# Side-chain substitutions in a minibinder against a leucine-rich repeat protein

The target was a leucine-rich repeat (LRR)-containing protein from Halieaceae.

Target sequence: MFTHLFNATSLSKWRPFTGAAWITLIGLLLSPMGCSNLQKYDVTFNDRAVYSPQVLFSDYRINDKALSMCIEQAIKDFEVYSASGLEILNCSDAGIESLLGLSQFKNLKRLKLSDNNIRNLVELSVMRDLIDVQLDGNHVVDTVPLTGLPLLEKVNLARNPALQCNGLGKFSADVGITLPEHCQS

Starting binder sequence: MSGSKDPEERRLWEEVSEEVRRVFEEGRDKSLEEIAAAAEKILKENPRLADNARFLIEYYLDRLEERRR

Here is the predicted structure of the unmutated complex.
């Protein structure tokens, strides 16, 4: 019944019962206000807080404001009800500088942080479910925090001009790495 | 993309990401080939957002493969 499909916000739990369409028409006749009027009635009684957004969760702490705002939106977009339910995050081009606190989302598998101002990857070192990490267009210096991640398959490090190339050898040969130009050949 | 600083890009992303979600919702009973073709069309039609869309598509493909094992 509850689908945790990321599109459940389209209110599929509201209208998948279209098989009762004829019953709905009869209900509309019995209620001259109609179902829309009942919904509108709830709306009109609350002059500013009527559209109570879904309260999903907010019991995590992220100090970087850009990261915090992006996570909040991702929680809404994917209809996630706990930190453990967030498996994909795309916070590209958000002005992020610090990842501190991101490891609270322990089940993140796919993380895209392209075109930010990130330098320090230590927070990622304990995120053991990470499979795909896109860090292109940042200021990453040291990739050692990523080298111990057991499920890692892809890392994008393109356009990280400060990257120290000598640490790249610590990745498993199974990891596909996209390199910045100064680390090629 | 949820954190993009460009409001116009955020709005376009909402449209593209919804189309991706719809492909995978409507394709639950379709062949993997049909789903991949629909997803590729989205990428070709939205070249500026293709990297972000591909990232989302790969996630949904992984989940679909897990369900169909």
């Amino acid at each position: 019944m509850f689908t945790h499909l990321f599109n459940a916000t389209s209110l599929s739990k509201w209208r998948p019962f279209t098989g009762a369409a004829w019953i709905t028409l009869i209900g509309l006749l019995l209620s001259p206000m109609g179902c829309s009027n009942l919904q509108k009635y709830d709306v009109t009684f609350n002059d500013r807080a009527v559209y109570s957004p879904q309260v999903l969760f907010s019991d995590y702490r992220i100090n970087d404001k850009a990261l915090s705002m992006c996570i909040e939106q991702a929680i809404k977009d994917f209809e996630v009800y706990s930190a453990s339910g967030l498996e994909i995050l795309n916070c590209s081009d958000a002005g992020i500088e610090s990842l501190l606190g991101l490891s609270q989302f322990k089940n993140l598998k796919r993380l895209k942080l392209s075109d930010n101002n990130i330098r320090n990857l230590v927070e990622l070192s304990v995120m053991r479910d990470l499979i795909d990490v896109q860090l292109d267009g940042n200021h990453v210096v040291d990739t050692v925090p990523l080298t111990g991640l057991p499920l890692l398959e892809k890392v994008n490090l393109a356009r990280n001009p400060a990257l120290q190339c000598n640490g790249l050898g610590k990745f498993s040969a199974d990891v596909g790495i996209t390199l910045p130009e100064h680390c090629q050949s | 993309m949820s954190g993009s600083k460009d409001p116009e890009e955020r709005r376009l992303w909402e449209e593209v990401s919804e189309e991706v979600r719809r492909v995978f919702e409507e394709g639950r009973d379709k062949s993997l080939e049909e789903i991949a073709a629909a997803a590729e069309k989205i990428l070709k039609e939205n070249p500026r957002l293709a990297d972000n869309a591909r990232f989302l598509i790969e996630y949904y493909l992984d989940r679909l493969e897990e369900r169909r094992r």

All structures were predicted, and every binding outcome was computed from them rather than measured.

## Helix 1 and the middle of helix 3

Given E9->L + E65->L, the first variant was expected to surpass the starting binder, and it became the incumbent, the best design so far. Binder E9, in helix 1, had sat near the like charge of target D93, whereas leucine only grazed that residue. Position 65, in helix 3, made no steady contact in either form. The pose shifted, and binder S4 gained packing and a hydrogen bond with D93, while binder S2 lost its hydrogen bonds to target D77 and N90, as did binder Y59 to target E87. Relief of repulsion may have helped, but neither substitution was tested alone.

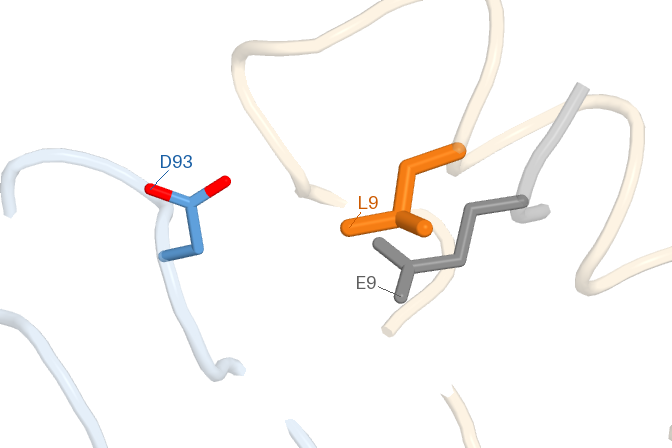
E9->L beside target D93, with the old side chain in gray, the new one in orange and target residues in blue. Dashes in these pictures mark polar contacts in a single prediction; some don't hold up in repeat predictions, and the text doesn't count them.

Computationally, the binder carrying F55->Q + D62->F bound far less favorably than the incumbent, and no reliable pose emerged. Binder F55 had lain against target I88, N90, R110, L111, K112, D132 and Q134, while binder D62 had formed a salt bridge with R110. Polar glutamine probably could not replace a broad aromatic surface, and phenylalanine could not pair with arginine by charge. Either loss might have sufficed.

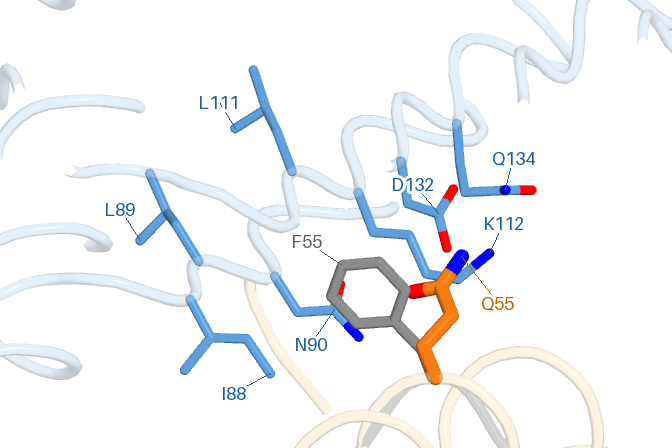
F55->Q, overlaid on the earlier pose, among target I88, N90, L111, K112 and Q134.

Y59->I + L61->M appeared to impair predicted binding severely, leaving the binder's placement uncertain. In helix 3, Y59 had packed against target E87, I88 and R110, and L61 against target F6. Methionine is a mild replacement for leucine, so the likelier cause was the shorter, branched isoleucine, which lacks a ring to cover that surface.

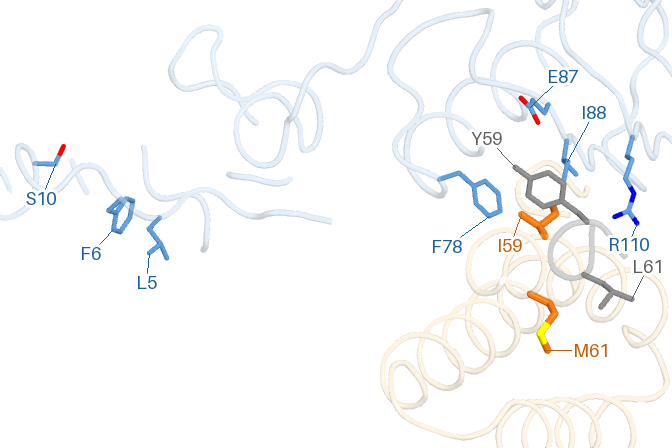
Y59->I + L61->M with target F6, E87, I88 and R110.

## Around target N90 and E87

With L9->E + N52->S + L65->E, the variant was expected to roughly equal the incumbent, which was retained. At binder position 52, in helix 3, serine kept the hydrogen bond to target N90 but gave up asparagine's packing on target K112. The pose moved, and binder S2 recovered its backbone bond to N90. The restored E9 again lay near target D93, so any cost of that repulsion was evidently small or offset by other changes.

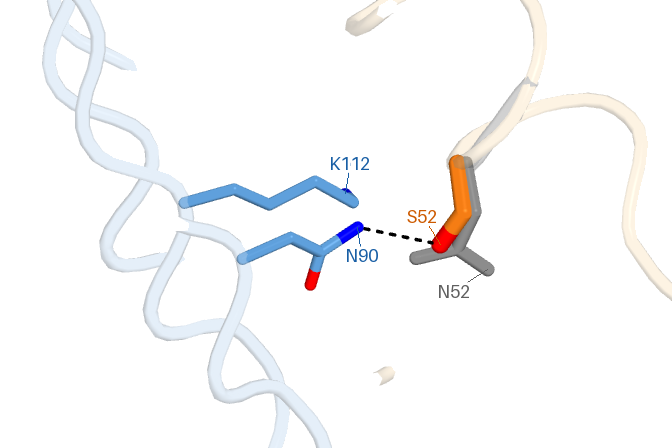
N52->S near target N90 and K112, with the old binder overlaid on the new pose.

In the calculations, the binder carrying N52->K + R63->E compared very unfavorably with the incumbent and found no dependable pose. Lysine put a long, positive side chain where binder N52 had bonded to target N90 and touched the positive K112. Binder R63 had only brushed target E87, but glutamate there could have introduced a second repulsion.

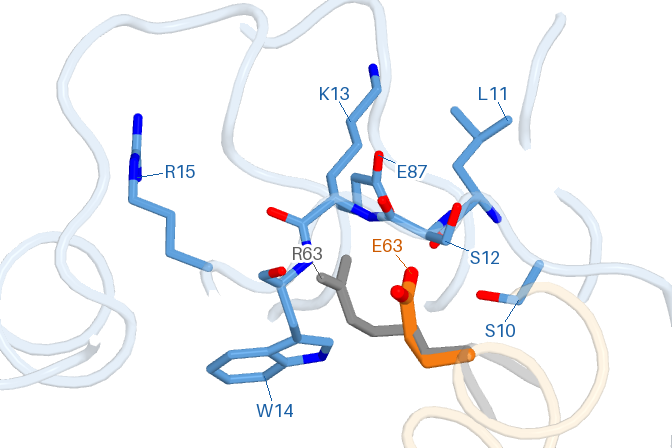
R63->E, overlaid on the earlier pose, with target K13, W14, R15 and E87.

S2->E + Y59->F + R63->L appeared to weaken modelled binding. In the binder's N-terminal loop, E2 gained packing on target Q73 and A74 and a backbone bond to N90, but brought its charge near target D77. Binder F59 preserved the tyrosine's packing, while L63 lost the faint contact with target E87. As the pose shifted, binder S4 also stopped packing on target D93. The new repulsion was one plausible cause among several.

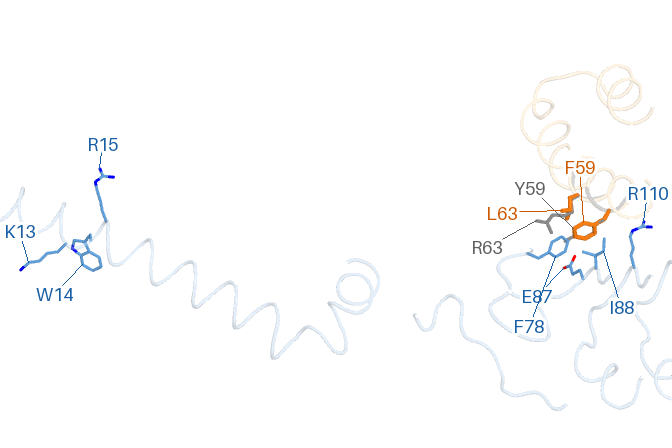
Y59->F + R63->L with target F78, E87, I88 and R110.

## The target helix and the charges beside it

Given E14->F + A39->L + L61->F, the variant was expected to outperform the incumbent, and all three substitutions were carried forward. In binder helix 1, E14 had made no steady contact, whereas F14 packed on D77 in the target's helix. Position 39, in helix 2, lost a marginal contact with target L5, and position 61 lost its packing on target F6. In the adjusted pose, binder M1 packed on target S92, while binder S2 packed on A74 and regained its backbone bond to N90. Replacing an acid with a neutral ring near D77 seemed the most direct explanation, although it was not isolated.

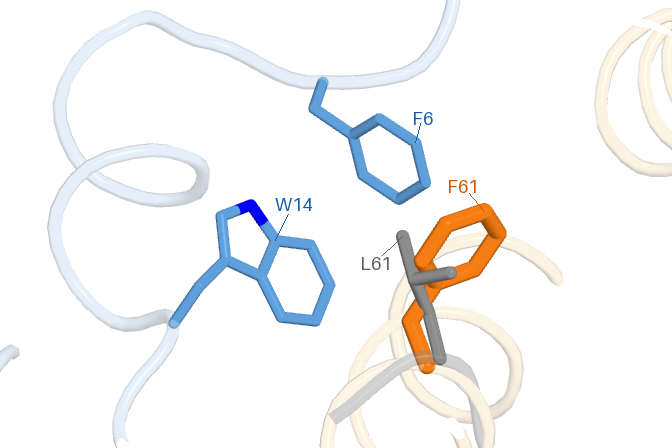
L61->F with target F6 and W14, the old binder overlaid on the new pose.

Computationally, the binder carrying N52->Q + E58->K + Y60->I bound much worse than the new incumbent, with no trustworthy pose. Binder E58, in helix 3, had formed salt bridges with target R110 and K154, despite lying near the acidic D132. Lysine would turn those attractions into repulsions. The longer glutamine at 52 might also have disturbed the bond to target N90, whereas binder Y60 had only skimmed target F78.

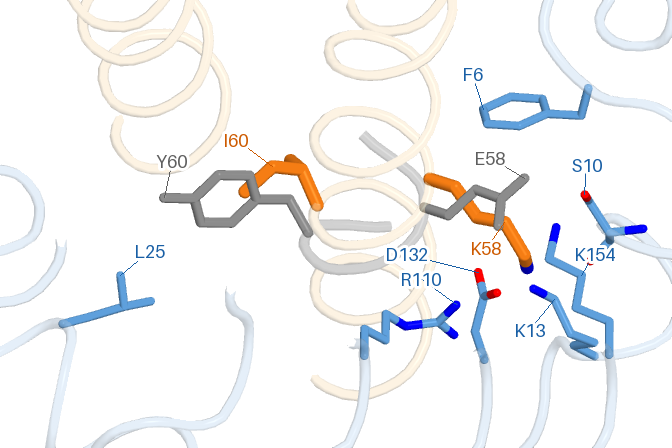
E58->K + Y60->I, overlaid on the earlier pose, with target R110, D132 and K154.

K5->M + E58->K appeared to damage predicted binding greatly, and again the pose was unresolved. Binder K5, in the N-terminal loop, had packed on target A94 and bonded to D93 backbone to backbone, which methionine could in principle also do. The charge reversal at 58, shared with the previous variant, was therefore the stronger suspect.

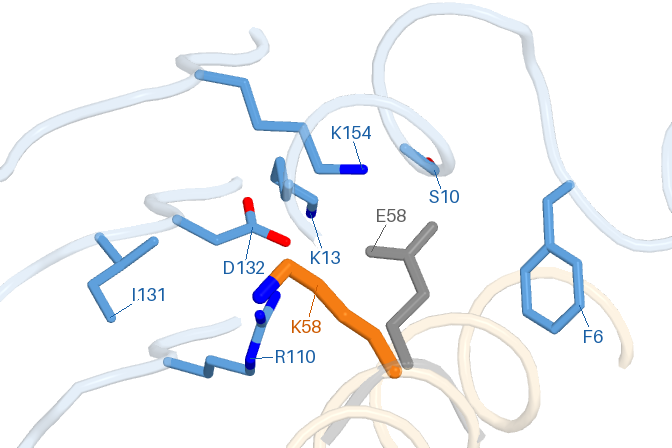
E58->K, overlaid on the earlier pose, near target R110, D132 and K154.

With L9->G + S17->M, the variant was expected to fall far short of the incumbent, and it could not be placed with confidence. Binder L9 had made only slight contact with target D93, but glycine may have destabilized helix 1. Further along that helix, the small S17 had packed on target F78, where methionine may have been too bulky.

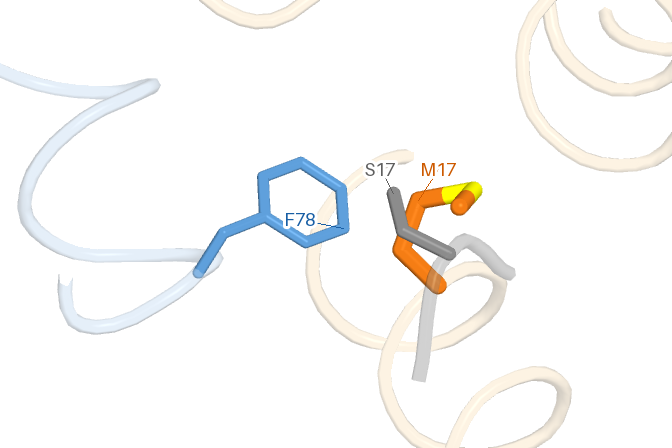
S17->M beside target F78.

## Helix 3 against the target strands

In the modelling, the binder carrying N52->R + R67->K + R69->Y bound far less well than the incumbent and lacked a credible pose. Binder R67 and R69, near the C-terminus, had made no steady contacts, which pointed to position 52 and its neighbors, target N90 and K112. Lysine, glutamine and arginine there had each accompanied loss of the pose, while serine was tolerated. The site therefore seemed to suit a short polar residue.

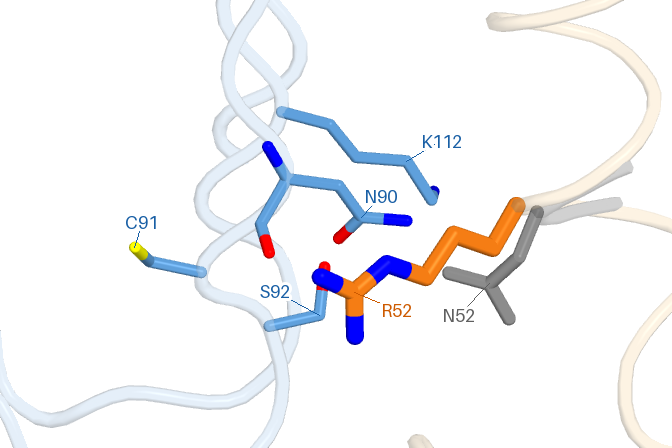
N52->R, overlaid on the earlier pose, with target N90, S92 and K112.

F55->L + D62->Y + L64->F appeared to reduce computed binding sharply. In a shifted pose, binder L55 retained only a glancing contact with target I88 in place of phenylalanine's extensive packing. Binder Y62 lost the salt bridge to target R110, and position 64 stayed out of contact. A smaller hydrophobic residue seemed insufficient at 55, but its effect was again confounded with the loss of D62.

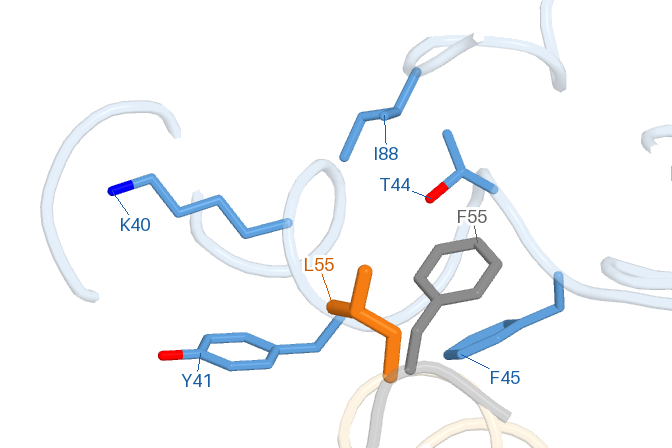
F55->L with target Y41, F45 and I88, the old binder overlaid on the new pose.

Given G3->F + Y59->R, the variant was expected to trail the incumbent by a wide margin, and no convincing pose was obtained. In this incumbent, binder Y59 hydrogen-bonded to target E87 as well as packing on E87, I88 and R110. Arginine removed the ring and placed positive charge near R110. Binder G3 had lain close to target C70, S92, D93 and A94, where phenylalanine might have crowded the loop.

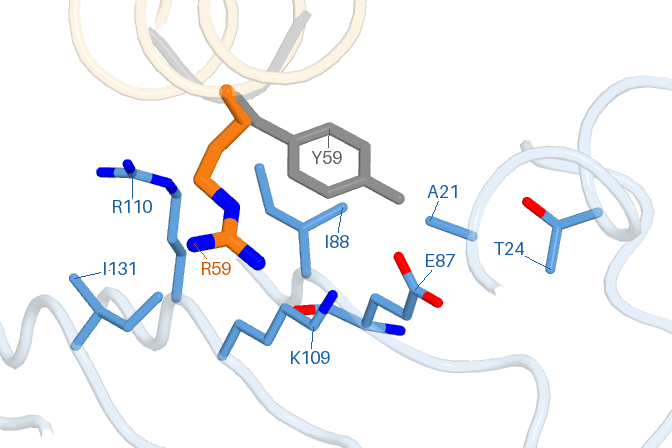
Y59->R, overlaid on the earlier pose, with target E87, I88 and R110.

Computationally, the binder carrying L39->G + F61->L bound comparably to the incumbent and did not replace it. Binder position 39 remained clear of the target, L61 just reached target I23, and binder R21 gained packing on target F78 as the pose shifted. Since L39 and F61 could be removed together at little apparent cost, F14 became the more probable source of the earlier gain.

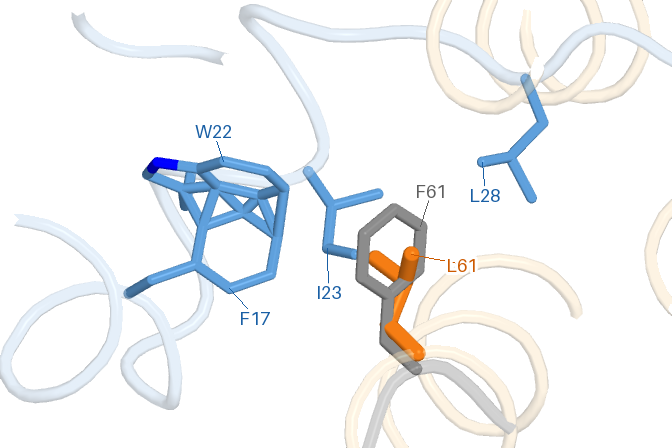
F61->L with target W22 and I23, the old binder overlaid on the new pose.

F55->Y + I57->E appeared to impair predicted binding markedly. Binder Y55 kept most of the ring's packing and added hydrogen bonds to the backbone of target L111 and D132. However, it lost contact with N90, the pose moved, and binder E58 lost its salt bridge to target R110. Position 57 made no steady contact in either form. The hydroxyl may have displaced helix 3, or E57 may have destabilized the binder itself; the contacts did not settle the matter.

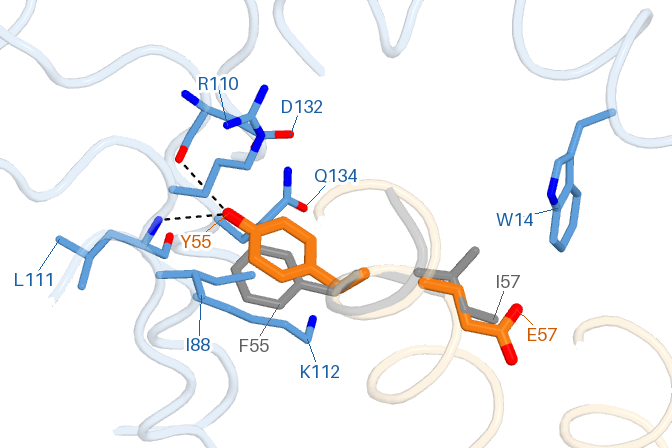
F55->Y + I57->E with target I88, R110, L111, K112 and D132, the old binder overlaid on the new pose.

## The interface as a whole

The best design carried E9->L + E14->F + A39->L + L61->F + E65->L. It had a confidently modelled interface and was predicted to bind far better than the starting binder.

Final binder sequence: MSGSKDPELRRLWFEVSEEVRRVFEEGRDKSLEEIAAALEKILKENPRLADNARFLIEYYFDRLLERRR

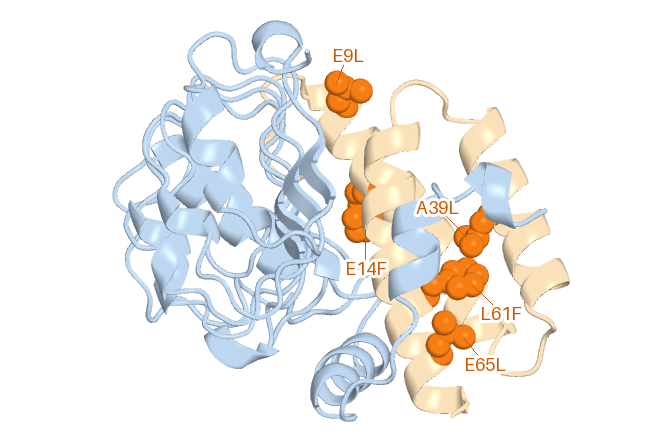
The final complex, with the target in pale blue, the binder in pale orange and side chains that differ from the start as orange spheres.

Although every variant combined substitutions, the predictions consistently favored a binder whose helix 3 presented phenylalanine at 55 to the target strands around I88, L111 and K112, and an aromatic ring, preferably tyrosine, at 59 against E87, I88 and R110. They also favored acids at 58 and 62 to meet target R110 and, from 58, K154, with a short hydrogen-bonding residue at 52 for N90.

Elsewhere, the preferred design kept its N-terminal loop backbone bonded to target N90 and D93, with phenylalanine at 14 against D77, a small residue at 17 against F78 and, less certainly, leucine at 9 near D93. The predictions argued against long side chains at 52, replacement of F55, loss of the ring at 59, positive charge at 58 and, more tentatively, acids facing target D77.